The binder covers a mostly helical surface of protease synthase and sporulation protein PAI 2 from Hydrogenophaga, where a helix near the N terminus, its flanking loops and the C-terminal helices present both nonpolar and charged side chains. The binder is a nanobody, numbered sequentially along its chain. All structures and binding changes described here are computed predictions, not measurements.

Target sequence: MYVPPHHRFDDRAAQLDLIDAHPLGTWVCLGADGLTASHRPFVLDRNRGNHGTLSVRIDPDDAGARAVPAGAPSLIVFHGPQAYISPGWYPGKAEHGRVVPTWNYVVVHAHGAVRWTADGAGIEIAIQRLEGKLKASQDEARADREGTVVGLTASGSEAARTMAALVQHALNTSPH

Starting nanobody: EVQLVESGGGLVQAGGSLRLSCVASGITVSKRAMAWYRQPPGNERDWVATIVNKIRLYADSVKGRFTVSRDNAKNTLYLQMNSLEPEDTATYYCWDQEDRIWGQGTLVTVSS

Predicted starting complex, target first:
């Protein structure tokens, strides 16, 4: 995953919190016909393994998933909140006139090998590595980031409010 | 009218623990981005912790020692402070991000 230094999201506890808040993960693995992806509600157990363990039940009729052997490498993508960022929220737009719309988002990648449960009803993935990216307006001017917090809060959705808090967090942790 | 009332501050020896509470009225804390800030004597107000949805974020100086949480039935935000250090001495404030409302603060003093 491409992660510029100012978009790093390496706090493991916060990465695991994001998984708990957004448990519908995209499971990516190599199948018989190449790369496959499916979308599944994972359960996180933070107390199993060094980085936690993800589990999900697999439908008996899901032939594609059931073809994945034990030990197969896997990637699970967990998308957190995402929001369109309007240039209209930027005080700098009035000054410079050359600001572009973008998307803010947060994402966590969990890597590990597949293990089938003893009863064969599902898979477990002991997380070997977590990667995070937080795109929360960190490369914008401080006034434009503050305008973004106000704009996201006013839009009223839970995703936008959560993103507003992540933009505020980036403000709190950034040098002036 | 939004009101935030902090409590649980006091004098504690280094290495000790305290639990701060912030009782909210006029808002539902589970639906808000809520934060703790602190102001050391003679210094600016510093960010400590944020909770939004299930996501908890901490300043580097408190990671592993402090835990932010909330009790939705009591409409209360908490800060559990463990392994306290003299540098943690400050007035601690609860903050509602959406309305930009502060509580009155609760003083924590950590003696060496």
């Amino acid at each position: 995953m491409y992660v510029p230094p100012h978009h790093r999201f390496d706090d493991r506890a916060a990465q695991l919190d994001l998984i708990d808040a957004h448990p519908l993960g995209t499971w990516v693995c190599l199948g018989a016909d190449g790369l496959t992806a499916s979308h599944r509600p994972f359960v996180l157990d933070r107390n199993r393994g060094n980085h936690g363990t993800l589990s999900v039940r697999i439908d008996p009729d899901d032939a594609g998933a059931r073809a994945v052997p034990a030990g197969a490498p896997s990637l699970i993508v967990f998308h957190g909140p995402q929001a369109y960022i309007s240039p209209g929220w930027y005080p700098g737009k009035a000054e410079h006139g050359r600001v572009v719309p973008t998307w803010n988002y947060v994402v966590v990648h969990a890597h590990g090998a597949v293990r089938w449960t003893a009863d064969g009803a599902g898979i477990e993935i002991a997380i070997q590595r977590l990667e995070g990216k937080l795109k929360a307006s960190q490369d914008e001017a401080r006034a434009d980031r503050e305008g973004t917090v106000v704009g996201l809060t006013a839009s009223g959705s839970e995703a936008a409010r959560t993103m507003a808090a992540l933009v505020q967090h980036a403000l709190n942790t950034s040098p002036h | 009218e939004v009101q935030l009332v902090e409590s649980g501050g006091g004098l504690v020896q280094a290495g000790g623990s305290l639990r701060l509470s912030c009782v909210a009225s006029g808002i539902t804390v589970s639906k808000r981005a809520m934060a703790w800030y602190r102001q050391p004597p003679g210094n600016e107000r510093d960010w400590v912790a944020t909770i939004v949805n299930k996501i908890r974020l901490y300043a580097d100086s408190v990671k592993g020692r402090f835990t932010v949480s909330r009790d939705n039935a009591k409409n209360t935000l908490y800060l559990q402070m463990n392994s306290l250090e003299p540098e943690d001495t400050a007035t601690y404030y609860c903050w509602d991000q959406e309305d930009r409302i502060w509580g009155q603060g609760t003083l924590v003093t950590v003696s060496s």

Every swap is in the nanobody, and each step is built on and compared with the best design so far.

Step 1 is p.Ala33Val + p.Ile55Val. Ala33 in CDR1 grazes target Ala165, and Ile55 in CDR2 rests against target Leu18. The variant is predicted to bind worse and is dropped. It docks differently, with Val33 against target Pro69 and Val55 lacking a stable partner, perhaps because valine has a shorter reach.

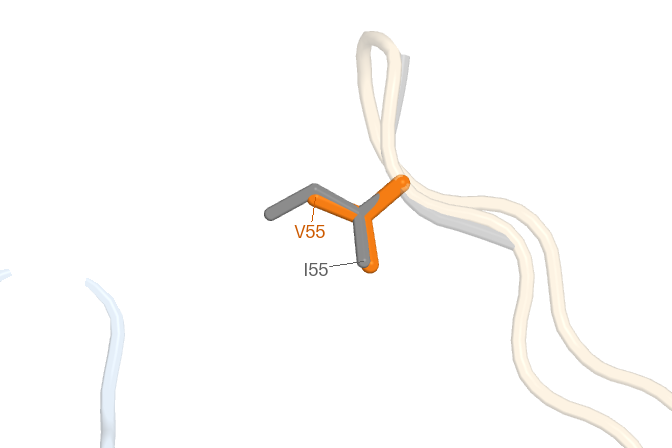
The p.Ile55Val site, with the old binder laid onto the new pose; close-ups show old side chains in gray, new ones in orange and target residues in blue, though none is near enough here. The close-ups each come from a single predicted structure, whose polar contacts are dashed; the description keeps to bonds found in a majority of the models.

Step 2 is p.Asn53Asp + p.Arg56Val + p.Arg100Lys. Asn53 brushes target Ala21, His22 and Glu158, and Arg100 in CDR3 skims target Val150. Arg56 forms a salt bridge and a backbone hydrogen bond with target Asp17, but lies near the like-charged target Arg46. The calculation favors this set, which is carried forward. The pose shifts: Asp53 grazes target Thr162, Val56 makes only light contact and Lys100 has no steady partner. Thr50 gains a hydrogen bond to target His169 and Val52 meets target Leu166, while Tyr37 loses its bond to target Asn172. The reseating of CDR2 may explain the gain, but no single swap can be credited.

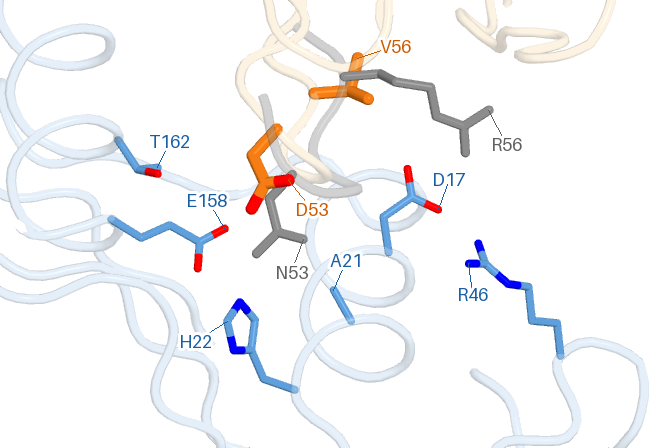
The p.Arg56Val and p.Asn53Asp swaps with target Asp17, His22, Arg46 and Thr162.

Step 3, p.Asp53Gln + p.Ile55Phe, replaces the aspartate near target Thr162 and an isoleucine now nestled among target Leu18, Pro81, Val106 and Leu166. It is predicted to be strongly deleterious and is discarded. No reliable pose emerges; an aromatic ring may be too bulky for this nonpolar patch, or the aspartate may be missed.

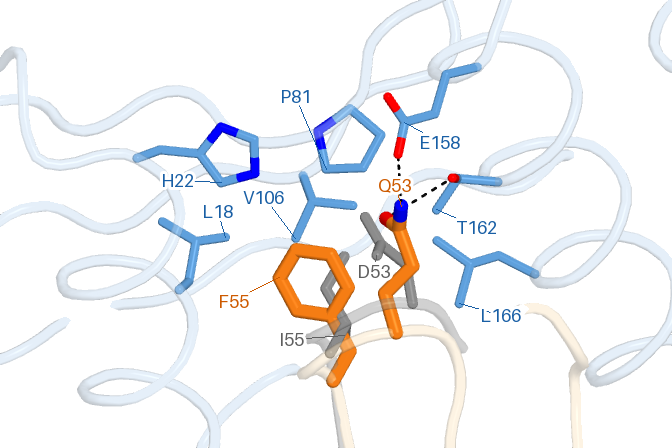
The p.Ile55Phe and p.Asp53Gln swaps with target Leu18, Pro81, Val106, Thr162 and Leu166.

Step 4 is p.Thr50His + p.Val52Tyr + p.Gln97His. Thr50 hydrogen-bonds to target His169, and Val52 lies against target Ala165 and Leu166. Gln97 in CDR3 leans on target Gln168 and bonds to target Asn172 and the backbone of target Ala165. The set is expected to reduce affinity greatly and is rejected. The binder cannot be placed with confidence, possibly because the added rings crowd the same helix.

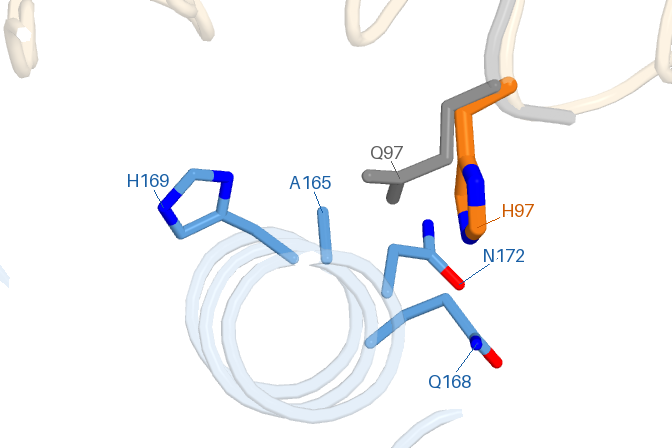
The p.Gln97His swap, laid onto the earlier pose, with target Ala165, Gln168, His169 and Asn172.

Step 5, p.Val56Ile + p.Leu57Ser + p.Tyr58His, alters the end of CDR2. Val56 skims target Phe9, Ala14 and Asp17, Leu57 contacts target Phe9, Leu134 and His169, and Tyr58 rests on target Asp11. Predicted binding is far weaker, so the set is not kept. The pose is uncertain, but a small polar serine would plausibly forfeit the leucine's nonpolar packing.

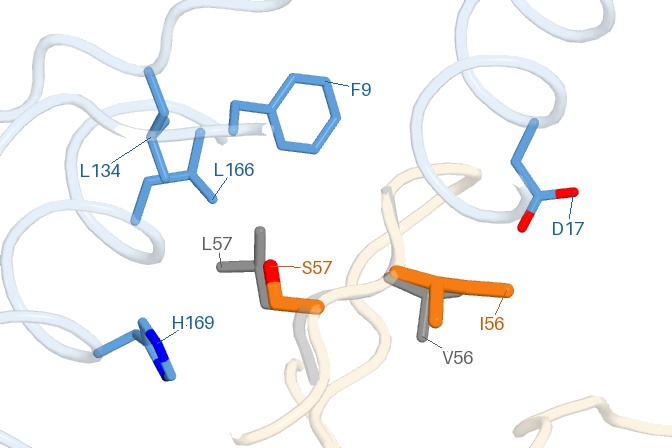
The p.Leu57Ser and p.Val56Ile swaps, laid onto the earlier pose, with target Phe9, Asp17, Leu134 and His169.

Step 6, p.Lys54Pro + p.Leu57Asn, changes the same leucine and a lysine that lies against target Ala21. The calculation strongly disfavors the pair, and it is dropped. With no dependable pose, the cause is conjectural: proline may distort the loop, and asparagine puts an amide beside nonpolar groups.

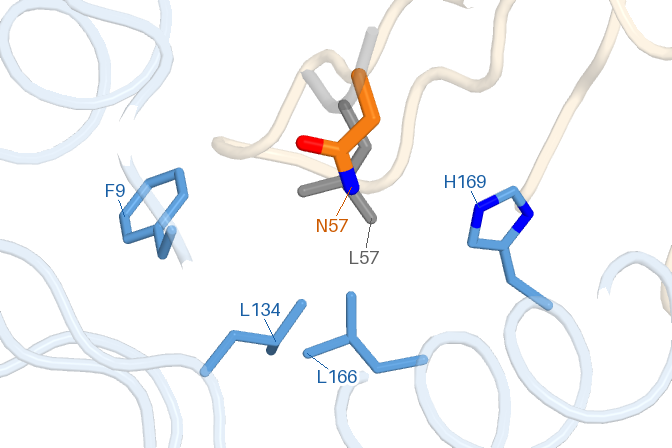
The p.Leu57Asn swap with target Phe9, Leu134, Leu166 and His169.

Step 7, p.Thr50Tyr + p.Ile55Leu, replaces the threonine bonded to target His169 and the isoleucine in the patch around target Leu18. The pair is predicted to be neutral, and the best design so far stands. Tyr50 lies against target His169 and bonds to the backbone of target Ala165, while Leu55 meets target Phe9 and Leu166. These contacts may offset losses elsewhere, including those of Leu57 with target His169 and Tyr58 with target Asp11.

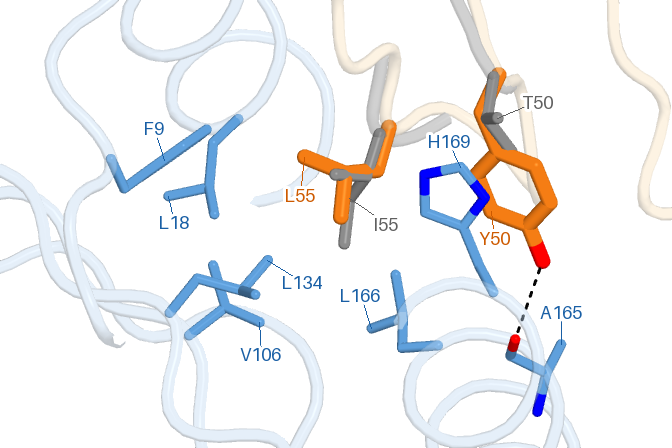
The p.Ile55Leu and p.Thr50Tyr swaps with target Phe9, Leu18, Ala165, Leu166 and His169.

Step 8 is p.Val29Ile + p.Asp53Asn. Val29 in CDR1 has no lasting target contact, and Asp53 only grazes target Thr162. The variant is predicted to bind much worse and is set aside. No trustworthy pose results, and the earlier contacts do not explain so large an effect from such conservative swaps.

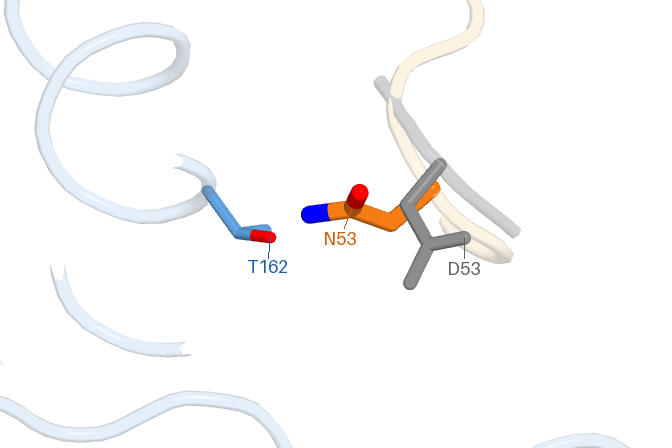
The p.Asp53Asn swap, laid onto the earlier pose, with target Thr162.

Step 9, p.Thr50Lys + p.Asp53His, again changes the residues facing target His169 and Thr162. A large loss of affinity is expected, and neither swap is retained. The placement is unreliable; a long, charged lysine may fit poorly against the histidine, and removing the aspartate may also matter.

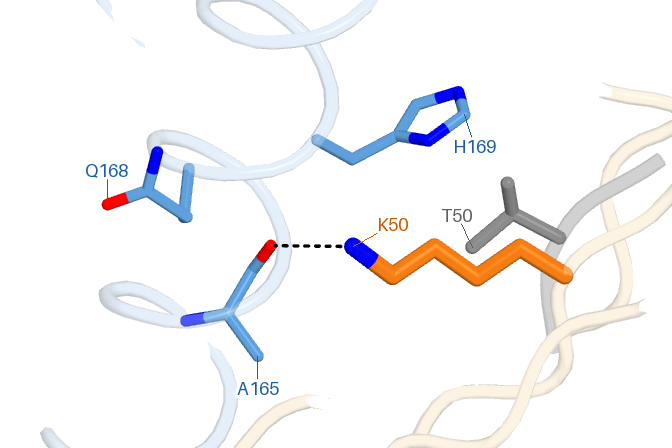
The p.Thr50Lys swap with target Ala165, Gln168 and His169.

Step 10 is p.Lys54Arg + p.Leu57Ile. The lysine touches target Ala21, and the leucine touches target Phe9, Leu134 and His169. This pair is predicted to be highly deleterious and is discarded. No pose is well defined. Because charge and hydrophobicity are preserved, side-chain shape probably matters at one or both positions.

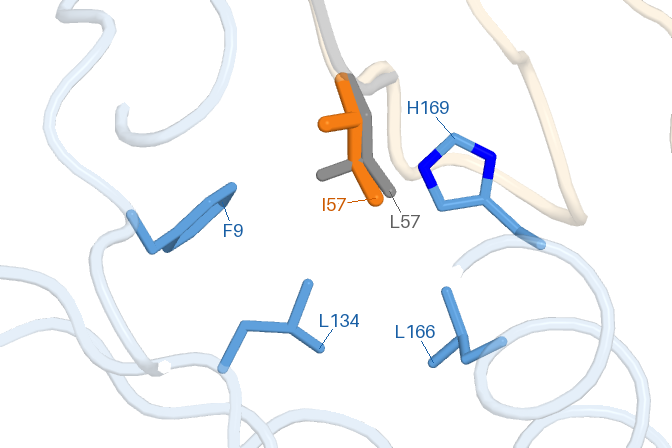
The p.Leu57Ile swap, laid onto the earlier pose, with target Phe9, Leu134, Leu166 and His169.

Step 11, p.Lys54Thr + p.Ile55Leu, alters the neighbors resting on target Ala21 and the patch around target Leu18. The variant is predicted to bind more weakly and is dropped. Thr54 still meets target Ala21, while Leu55 keeps target Val106 and Leu166 but trades target Leu18 and Pro81 for Phe9. Leu55 also appears in step 7, so either losing the lysine is costly or Tyr50 compensates there.

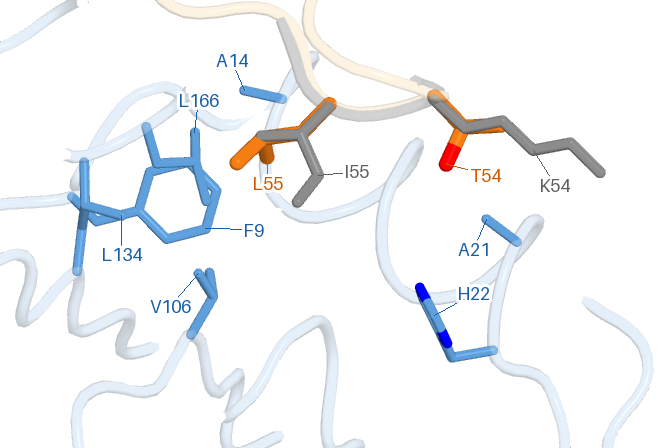
The p.Ile55Leu and p.Lys54Thr swaps with target Phe9, Ala21, Val106 and Leu166.

Step 12, p.Thr50Tyr + p.Asp53Phe + p.Ile55Val, changes residues facing target His169, Thr162 and Leu18, respectively. It is heavily disfavored by the calculation and goes no further. No convincing pose is found. Since Tyr50 is tolerated in step 7, the bulky Phe53 or shortened Val55 is the likelier cause.

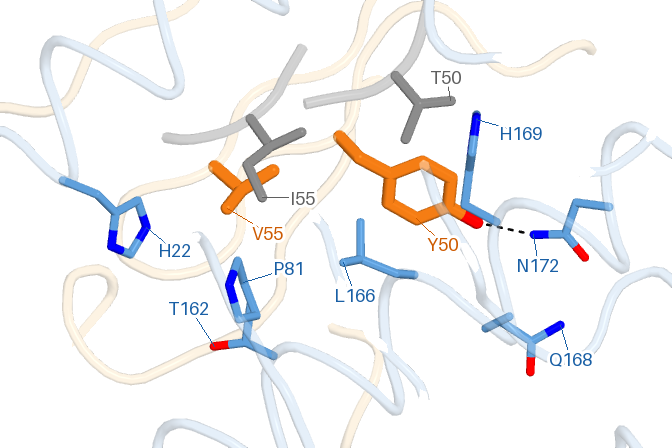
The p.Ile55Val and p.Thr50Tyr swaps with target His22, Pro81, Leu166 and His169.

Step 13 is p.Ala33Gly + p.Gln97Leu. Ala33 skims target Ala165, and Gln97 hydrogen-bonds to that residue's backbone and to target Asn172. The pair is predicted to be beneficial and joins the best design so far. Gly33 still grazes target Ala165, and Leu97 lies across target Ala165, Gln168 and His169. Elsewhere, Asp53 gains a hydrogen bond to target His22 and contact with target Pro81, although Lys54 leaves target Ala21 and Arg32 nears the like-charged target Arg161. The glutamine's bonds seem dispensable, and the gain may partly reflect how CDR2 settles.

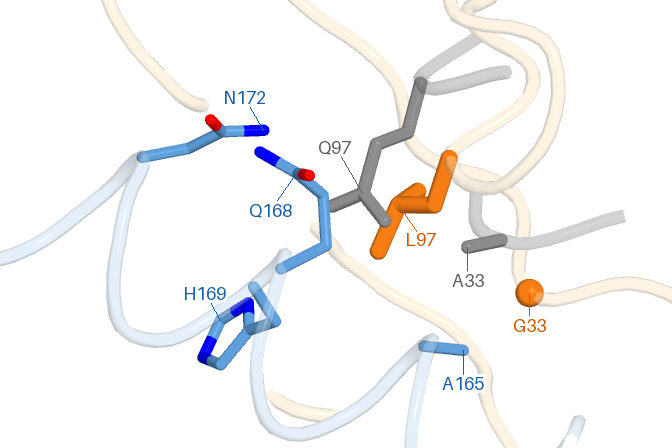
The p.Gln97Leu and p.Ala33Gly swaps with target Ala165, Gln168, His169 and Asn172.

Step 14, p.Gly33Thr + p.Val52Ala, replaces the glycine near target Ala165 and the valine against target Ala165 and Leu166. Binding is predicted to be far worse, and the pair is rejected. The pose is unresolved; threonine may crowd the helix, while alanine may leave its nonpolar face uncovered.

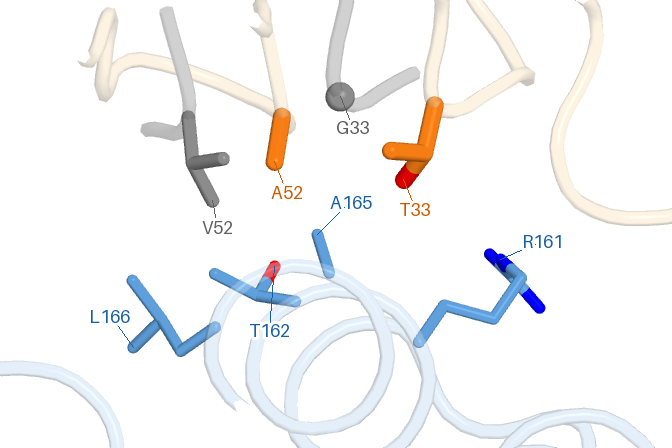
The p.Val52Ala and p.Gly33Thr swaps with target Arg161, Thr162, Ala165 and Leu166.

Step 15 is p.Val56Arg + p.Leu97Ala. Val56 now has a backbone hydrogen bond to target Asp17, and Leu97 covers target Ala165, Gln168 and His169. The pair is expected to enhance affinity and is carried forward. The restored Arg56 keeps the backbone bond and regains its salt bridge with target Asp17, and Lys54 returns to target Ala21. Ala97 only brushes the helix, and Lys100 loses a hydrogen bond to target Gln168. The salt bridge may now outweigh repulsion from target Arg46, or the smaller alanine may ease the fit.

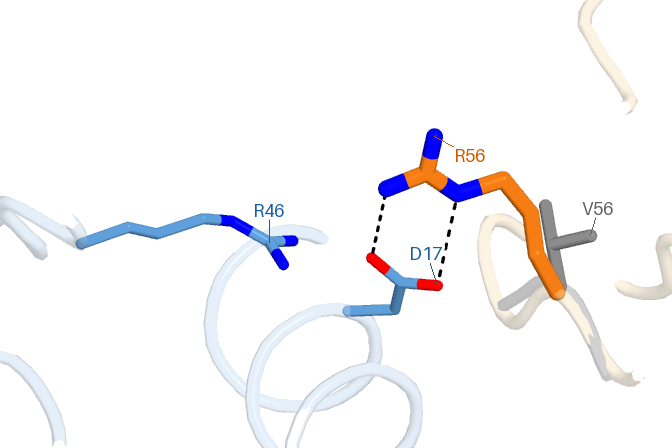
The p.Val56Arg swap with target Asp17 and Arg46.

Step 16 is p.Val52Ile + p.Lys100Tyr. Val52 sits on target Ala165 and Leu166, while Lys100 lightly touches target Val149 and Gln168. The calculation disfavors the variant, which is not adopted. Ile52 additionally reaches target His169 and Tyr100 hydrogen-bonds to target Gln168, but Asp53 loses packing against target His22, as does Ile55 against target Ala14. Extra bulk on one side may lift CDR2 from the other.

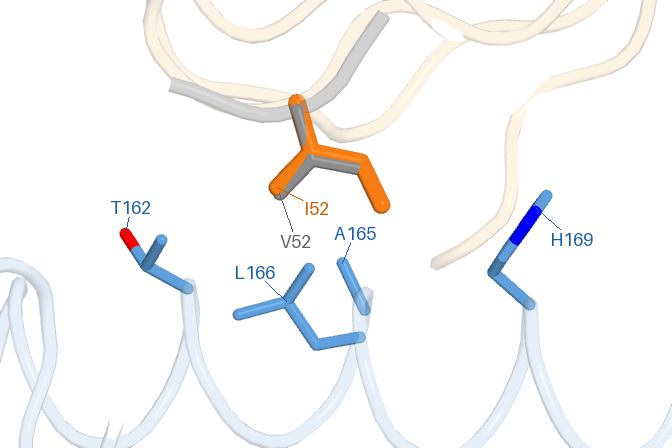
The p.Val52Ile swap with target Thr162, Ala165, Leu166 and His169.

Step 17 is p.Asp53Pro + p.Ile55Leu + p.Arg56Thr. Asp53 bonds to target His22, Ile55 now contacts target Phe9, Ala14 and Leu18, and Arg56 pairs with target Asp17. The variant is predicted to bind much more weakly and is discarded. Pro53 retains only target Thr162, Leu55 meets target Leu18, Val106 and Leu166, and Thr56 merely skims target Ala14 and Asp17. Loss of the polar anchors is a likely cause.

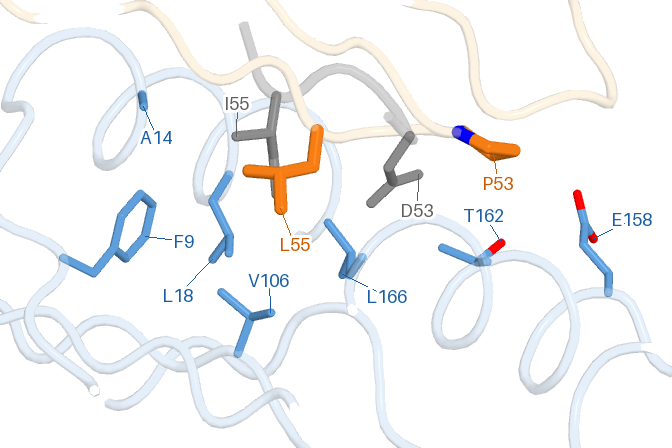
The p.Ile55Leu and p.Asp53Pro swaps with target Phe9, Leu18, Val106, Thr162 and Leu166.

The best design overall comes from step 15 and differs from the start by p.Ala33Gly + p.Asn53Asp + p.Gln97Ala + p.Arg100Lys. It is predicted to bind far more tightly than the starting nanobody, with a confidently modelled interface.

Final nanobody: EVQLVESGGGLVQAGGSLRLSCVASGITVSKRGMAWYRQPPGNERDWVATIVDKIRLYADSVKGRFTVSRDNAKNTLYLQMNSLEPEDTATYYCWDAEDKIWGQGTLVTVSS

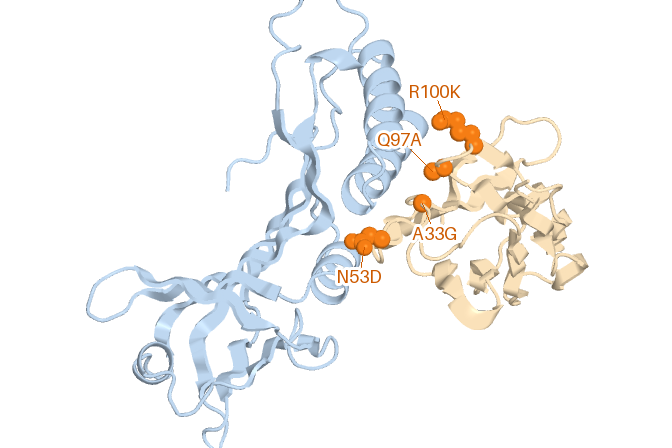
The final complex, with the target in pale blue, the binder in pale orange and side chains that differ from the start as orange spheres.

Against this target, the predictions favor an interface carried by CDR2. Its nonpolar side chains are aliphatic and closely sized: Val52 on target Ala165 and Leu166, Ile55 on target Phe9, Ala14 and Leu18, and Leu57 on target His169. Around them, Thr50 and Asp53 hydrogen-bond to target His169 and His22, Lys54 rests on target Ala21, and Arg56 pairs with target Asp17. Positions never varied add aromatic support (Tyr37, Trp47 and Trp95) and salt bridges (Lys63 to target Asp11, Glu98 to target Arg161). The favored design also has small residues at binder positions 33 and 97. Although swaps are only tested in combination, the predictions argue against enlarging residue 33, resizing Val52, or replacing Asp53, Lys54 or Leu57, and they show no advantage for any tested alternative to Ile55.